User: The target is glutathione-specific gamma-glutamylcyclotransferase from Rhodospirillales.

Target sequence: MSTGAENANASITGELIWPDEGGVAWVFGYGSLMWEPGFPYLERRRALLIGYHRSLCILSIRNRGTVERPGLALGLDRGGACRGFAFRIHPDDVEAARVYLWEREMSHGVYVPKSLPVRFPDATRTRALVFVARLGHPQYVRDDEHERAAELVAQGVGICGTALDYLRNVVGHLDEFGIADCPLHRVLIRAEAIAVRNRGDTA

Starting nanobody, numbered sequentially: QVQLQESGGGLVEAGGSLRLSCLGSGLISDLVQVGWFRQAPGKEREFVASILLRLGYTNYADSVKGRFTISRDNAKNTVYLQMSSLKPEDTAVYYCAGITPDENEVWGQGTQVTVSS

Structure prediction before any mutation:
């Protein structure tokens, strides 16, 4: 008898249509895509996504943590709004970008691709490809802006480096872009303090 | 490999309580995190609660905070969801699920909870 759910390969099977019929191909970045998109693009514009916010809502047990000492990674959690960048992709590059983004974002089933409206500073709108957190995934963590998020960030060390360096890089780029994210700044400050205390304890 | 089985669902009147159990066939403590999820007919599955097994950190959806408590009993190889002050909108099939160290999802088959008004 089949269970109510399958393993990681039984992700949501709804087919995303991107770009929209007759539309321009846009990708919305809220994290590392903002400074390291990894695909050719014609332009990068500031954009607002309504309905989702940037959050440390993905448990990291490989890239920025381990089973024994997990860390956290970014996702888009439901609610609020998110300032980021929209990238316009030349029609000739769309298929290659889709393949690249699938490999980058979909390999572990923690994100869901969506076509969502984003707003530009001039009040015009477009639809963009956005990867949001899969809220029904057992690696999803809710309400992670508390002291516990800072503890996980301070401890996480994985194959891509530390969760702390990851968050430093995220916050640093957000500051450089002039994008305010007070909850992430709070987590970083607390994680830095925890890390300093931990080094002092081992001395 | 750990397999999960839910129990404890049933019919209860609004304001009542139920305790759901998630029993592992292998050591449940070998999982990284165990969570409870629920799905009402025609709706997407939604997060209810989780426990990070090595650190004991718990997480809750806003809709259940203060009413539901997740816990574990290693001796019984079980994770529990204690549900109090139940409302008709809590009616759903409840699933427990975990993530393995290899990042594989493990899901139970679900238990029905029905809250009558």
């Amino acid at each position: 008898m089949s269970t109510g759910a399958e393993n990681a390969n039984a992700s949501i099977t709804g087919e995303l249509i991107w770009p929209d019929e007759g539309g321009v191909a846009w990708v919305f970045g809220y994290g590392s895509l903002m400074w390291e998109p990894g695909f050719p693009y014609l332009e990068r514009r500031r954009a607002l996504l309504i309905g989702y916010h940037r959050s440390l809502c993905i448990l990291s047990i490989r890239n920025r943590g381990t089973v024994e000492r997990p860390g956290l990674a970014l996702g888009l959690d439901r609610g609020g709004a998110c300032r980021g960048f929209a990238f316009r992709i030349h029609p000739d590059d769309v298929e290659a970008a889709r393949v690249y983004l699938w490999e980058r974002e979909m390999s572990h089933g923690v994100y869901v691709p969506k076509s969502l409206p984003v707003r530009f500073p001039d009040a015009t709108r477009t639809r963009a490809l956005v990867f949001v957190a899969r809220l029904g995934h057992p690696q999803y963590v809710r309400d992670d802006e508390h002291e516990r998020a800072a503890e996980l960030v301070a401890q996480g060390v994985g194959i891509c480096g530390t969760a702390l360096d990851y968050l430093r890089n995220v916050v640093g780029h957000l500051d450089e872009f002039g994008i305010a994210d007070c909850p992430l700044h709070r987590v970083l400050i607390r994680a830095e303090a925890i890390a300093v205390r931990n080094r002092g304890d081992t001395a | 490999q750990v397999q999960l089985q839910e129990s404890g669902g049933g019919l209860v009147e609004a304001g009542g309580s139920l305790r759901l159990s998630c029993l592992g066939s292998g050591l449940i403590s070998d999982l990284v995190q165990v969570g409870w999820f629920r799905q009402a007919p025609g709706k997407e599955r939604e997060f209810v609660a989780s426990i990070l097994l090595r650190l004991g950190y718990t997480n809750y959806a806003d809709s259940v905070k203060g009413r539901f408590t997740i816990s574990r009993d290693n001796a019984k190889n079980t994770v529990y969801l204690q549900m109090s002050s139940l409302k008709p909108e809590d009616t759903a099939v409840y699933y427990c699920a975990g993530i393995t160290p290899d990042e594989n999802e493990v899901w139970g088959q679900g238990t029905q909870v029905t809250v009558s008004s």

Expert: All structures and effects here are predicted, and none rests on a binding measurement.

User: The first step is Glu105Leu in the nanobody's CDR3. Glu105 forms a salt bridge with target Arg134, hydrogen-bonds to His137 and packs against His137 and Pro138. What happens?

Expert: The edit is predicted to diminish binding greatly, and no reliable pose emerges. Leucine can supply neither the charge nor the hydrogen bond, which probably explains the loss.

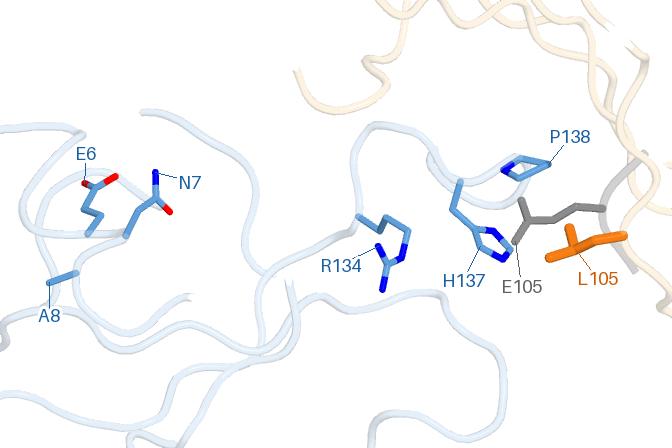
Glu105Leu near target Arg134, His137 and Pro138, with the old side chain gray, the new one orange and target residues blue. Throughout, dashed lines are the polar contacts of just the one model drawn; the text counts only contacts that most of the models share.

User: What about Gln33Asn in CDR1? Gln33 touches target Leu59 and hydrogen-bonds to the backbone of Pro138 and Tyr140.

Expert: Predicted binding is about the same, so Gln33 stays. The shorter amide loses the Tyr140 bond but keeps the Leu59 contact and the Pro138 bond, which apparently suffice.

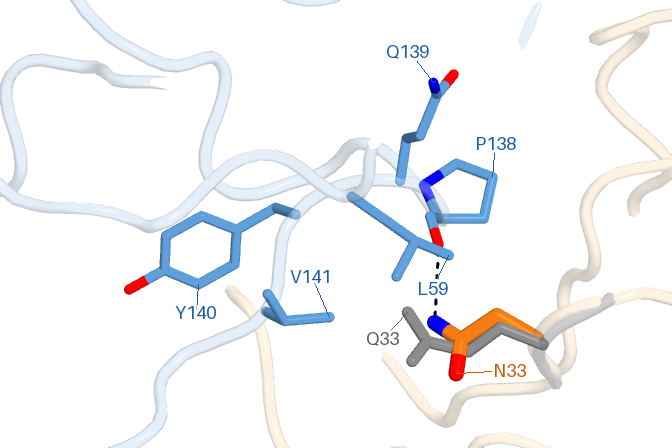
Gln33Asn with target Leu59, Pro138 and Tyr140.

User: And Glu105Gln, at the glutamate that pairs with target Arg134 and bonds to His137?

Expert: This is predicted to diminish binding, though less than leucine, and the pose is again uncertain. Glutamine retains the size and can hydrogen-bond, so the negative charge seems to matter.

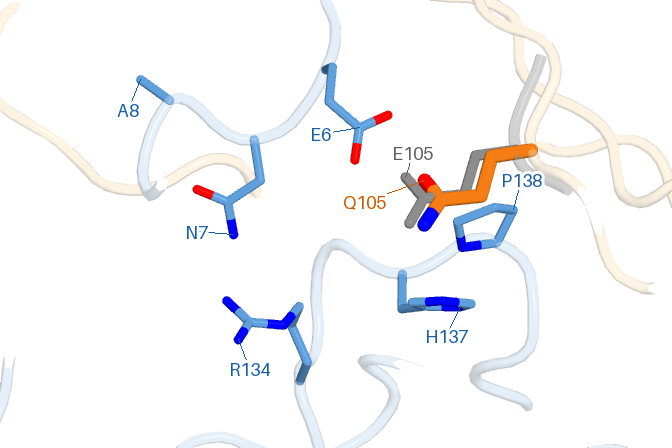
Glu105Gln beside target Arg134, His137 and Pro138.

User: Next is Arg54Lys in CDR2, where the arginine lies against target Val67 and Glu68.

Expert: Lysine is predicted to boost binding and enters the parent sequence. It gives up Val67 but forms a salt bridge with Glu68. Both residues are positive, so the slimmer lysine may simply place its charge better.

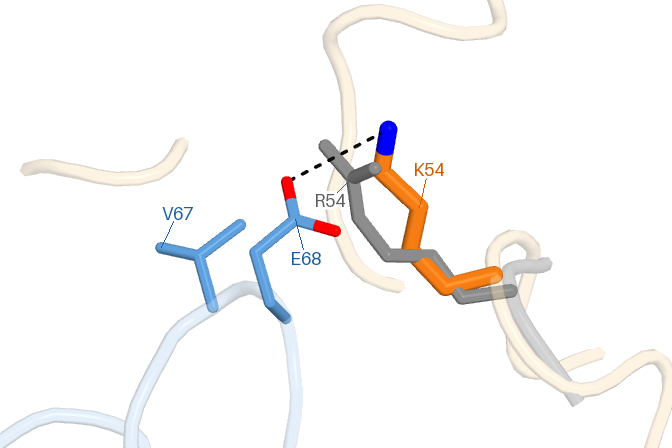
Arg54Lys with target Val67 and Glu68.

User: How does Gln33Val fare? In this parent, Gln33 contacts target Leu59 and bonds to the Pro138 backbone.

Expert: It is predicted to diminish binding. Valine packs against Leu59 and Pro138, but lacks the hydrogen bond that both amides make, a likely cause. Elsewhere, the binder gains contacts with target Val141 and His108, while its Leu52 leaves Pro70 and its Ala97 leaves Pro138.

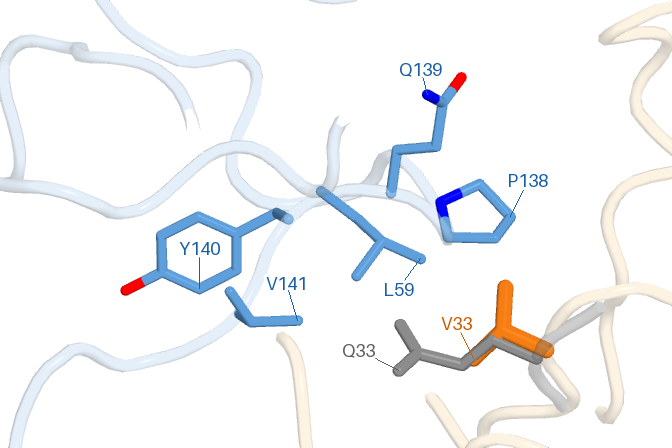
Gln33Val among target Leu59, Pro138 and Tyr140.

User: Now Asn59Asp in CDR2 comes with Ala97Ile in CDR3. Binder Asn59 rests on target Arg142 and bonds to its backbone, while Ala97 sits against Pro138.

Expert: Together they are predicted to diminish binding sharply, leaving no dependable pose. Aspartate cannot donate a side-chain hydrogen bond, and isoleucine may crowd Pro138, but either edit could be responsible.

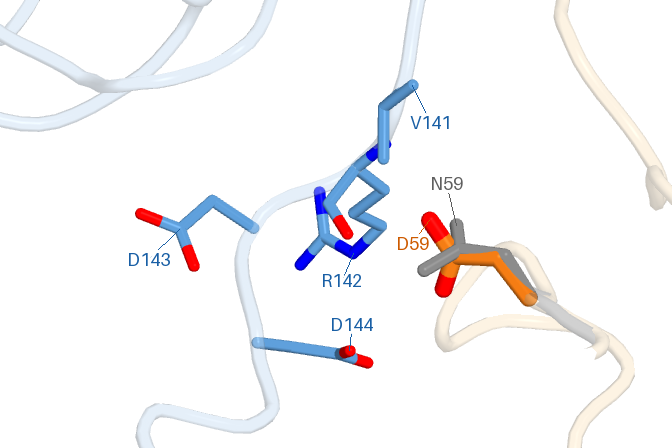
Asn59Asp overlaid on the parent's pose, near target Val141, Arg142 and Asp144.

User: What of Leu55Asn in CDR2 with Gly98Asn in CDR3? Leu55 only grazes target Leu152 and Gln155, and Gly98 grazes Pro138.

Expert: The pair is predicted to diminish binding greatly, with no trustworthy pose. Such light contacts do not explain that. Replacing glycine might strain CDR3, though its effect cannot be separated from that of Leu55Asn.

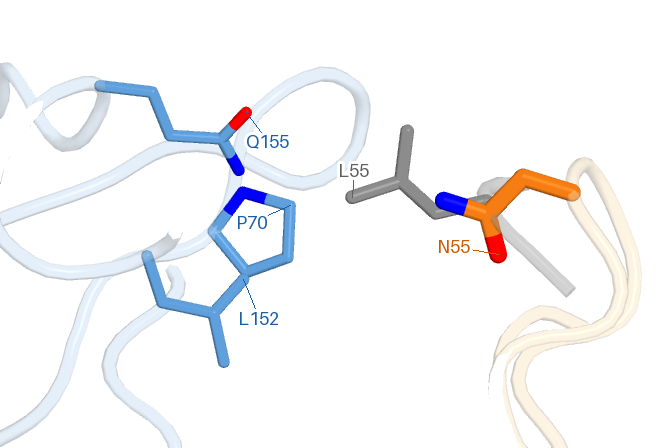
Leu55Asn placed on the parent's pose, with target Pro70, Leu152 and Gln155.

User: Glu103 in CDR3 packs against target Ile61 and hydrogen-bonds to Gln139. What does Glu103Met do?

Expert: Methionine is predicted to diminish binding steeply, and the complex cannot be modelled with confidence. It could in principle cover Ile61, so the missing carboxylate and its bond to Gln139 are the likelier problem.

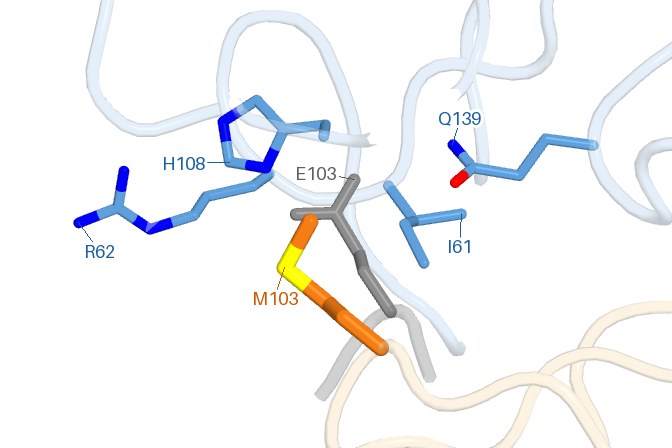
Glu103Met near target Ile61, Arg62, His108 and Gln139.

User: And Glu105Asn, replacing the partner of target Arg134 and His137?

Expert: This is predicted to diminish binding greatly, without a settled pose. All three replacements remove the charge, and asparagine's shorter reach may explain why it fares worse than glutamine.

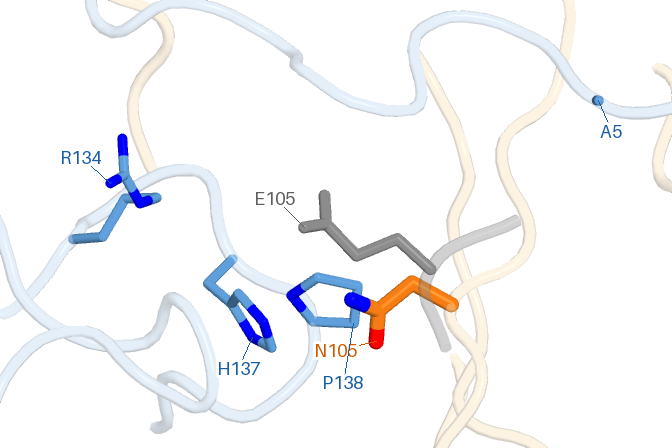
Glu105Asn with target Arg134, His137 and Pro138.

User: The next step is Ile99Leu in CDR3. Ile99 packs against target Pro138.

Expert: The swap is predicted to boost binding, and Leu99 joins Lys54 in the parent sequence. Leucine keeps Pro138 and adds Ile61 and Gln139. Branching farther from the backbone probably lets it fill the space between these two target loops.

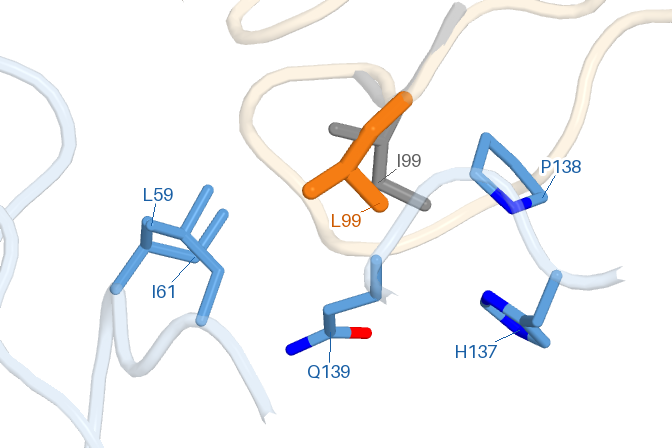
Ile99Leu among target Ile61, Pro138 and Gln139.

User: What about Leu52Ile with Gly56Asp, both in CDR2? Leu52 contacts target Leu59 and Pro70, while Gly56 has no lasting partner.

Expert: The combination is predicted to boost binding, so both carry forward. Ile52 only brushes Leu59, Pro70 and Leu152, Asp56 brushes Arg148, and binder Leu55 now packs against Pro70. The loop may settle better, or the aspartate may attract the arginine, but neither edit can be credited alone.

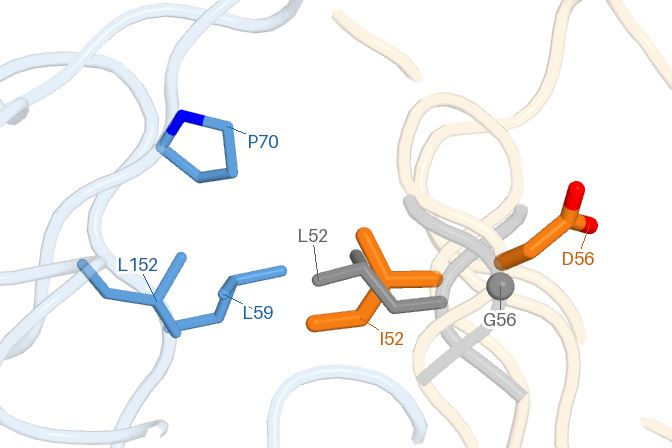
Leu52Ile and Gly56Asp, with target Leu59, Pro70 and Leu152.

User: Then comes Lys54Asp with Gly98Thr. In this parent, Lys54 makes only faint contact with target Val67, as Gly98 does with Pro138.

Expert: These edits are predicted to diminish binding severely, and no convincing pose remains. Aspartate might repel target Glu68, or threonine might distort CDR3. Both steps that replace Gly98 fare badly, but each includes another edit.

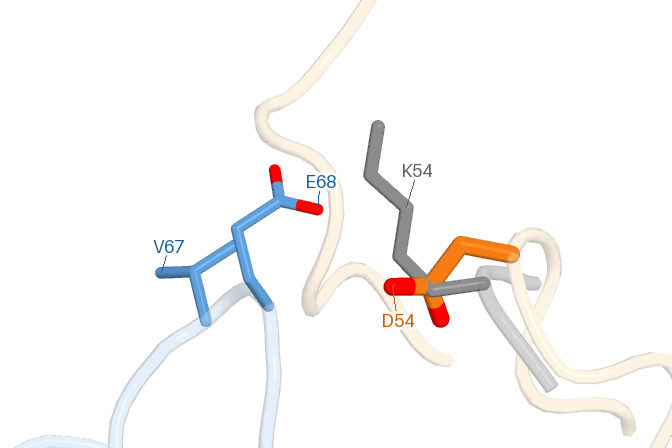
Lys54Asp superimposed on the parent's pose, beside target Val67 and Glu68.

User: How does Gln33Asn do in the current parent, where Gln33 bonds to the target backbone at Pro138 and Tyr140?

Expert: Predicted binding is again essentially unchanged, and glutamine stays. Asn33 touches Leu59 and keeps only the Pro138 bond. Elsewhere, binder Glu105 loses its Arg134 salt bridge, while binder Lys65 no longer sits close to the like charge of Arg142. Those shifts may offset each other.

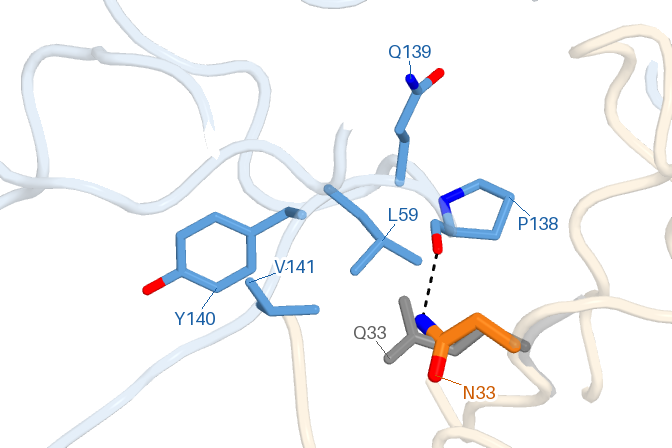
Gln33Asn beside target Leu59, Pro138 and Tyr140.

User: And Leu99Ile? Leu99 lies against target Ile61, Pro138 and Gln139.

Expert: The reversal is predicted to diminish binding, so leucine remains. Isoleucine only skims His137, Pro138 and Gln139, and a regained bond from binder Glu105 to His137 does not compensate. Since the two residues are isomers, shape is the likely explanation.

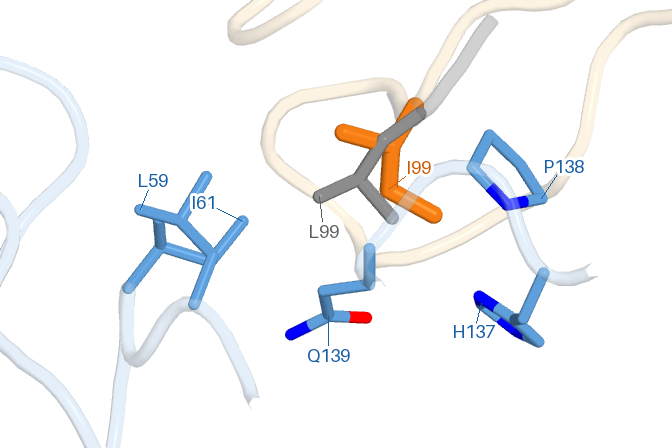
Leu99Ile with target Ile61, His137, Pro138 and Gln139.

User: What about Asn59Thr with Leu99Lys? Binder Asn59 now lightly touches target Val141, Arg142, Asp144 and Arg148, while Leu99 packs against Ile61, Pro138 and Gln139.

Expert: They are predicted to diminish binding greatly, and the pose becomes unreliable. A charge between Ile61 and Pro138 is plausibly costly, though the threonine may contribute too.

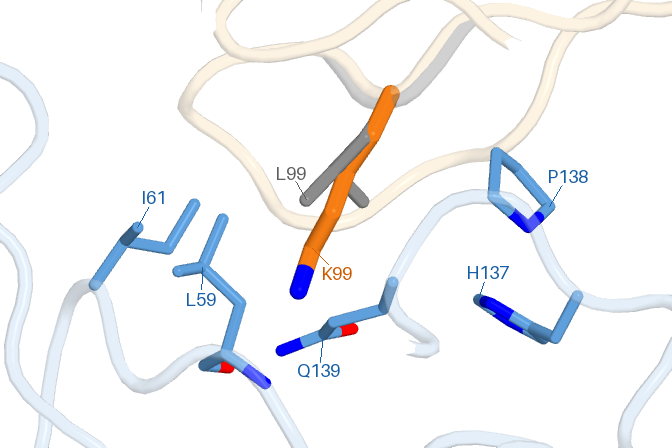
Leu99Lys laid onto the parent's pose, near target Ile61, Pro138 and Gln139.

User: Which design is best overall?

Expert: The one carrying Leu52Ile, Arg54Lys, Gly56Asp and Ile99Leu. It is predicted to bind far better than the start, with a confidently modelled interface.

Final sequence: QVQLQESGGGLVEAGGSLRLSCLGSGLISDLVQVGWFRQAPGKEREFVASIILKLDYTNYADSVKGRFTISRDNAKNTVYLQMSSLKPEDTAVYYCAGLTPDENEVWGQGTQVTVSS

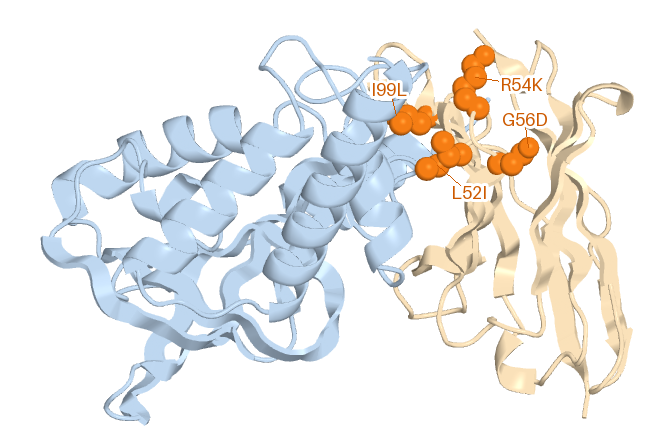
The whole final complex, with the target pale blue, the binder pale orange and side chains that differ from the start as orange spheres.

User: What does this target want from a binder?

Expert: The predictions favor covering the target loop from Arg134 to Arg142. Binder Phe37, Ala97, Leu99 and Trp107 gather around Pro138, and leucine suits position 99 better than isoleucine, probably because it also reaches Ile61. Around this nonpolar core, they favor an amide at 33 to bond with the target backbone, and glutamates at 103 and 105 facing Gln139 and Arg134.

Other modelled contacts are never edited, so their importance is untested. Binder Val32 meets Ile61 and Val67, Phe47 meets Tyr140 and Arg142, and Tyr57 lies on the helix bearing Arg148, Glu151 and Leu152. Binder Asp62 and Lys65 pair with Arg142 and Asp144, respectively.

In CDR2, the predictions favor Ile52 with Asp56, and lysine over arginine at 54, although its Glu68 salt bridge does not persist. They argue against neutral replacements at 105, methionine at 103 and valine at 33. Replacing binder Gly98 or Asn59, or putting a charge at 54 that is negative or any charge at 99, also looks risky, but that evidence comes only from paired edits.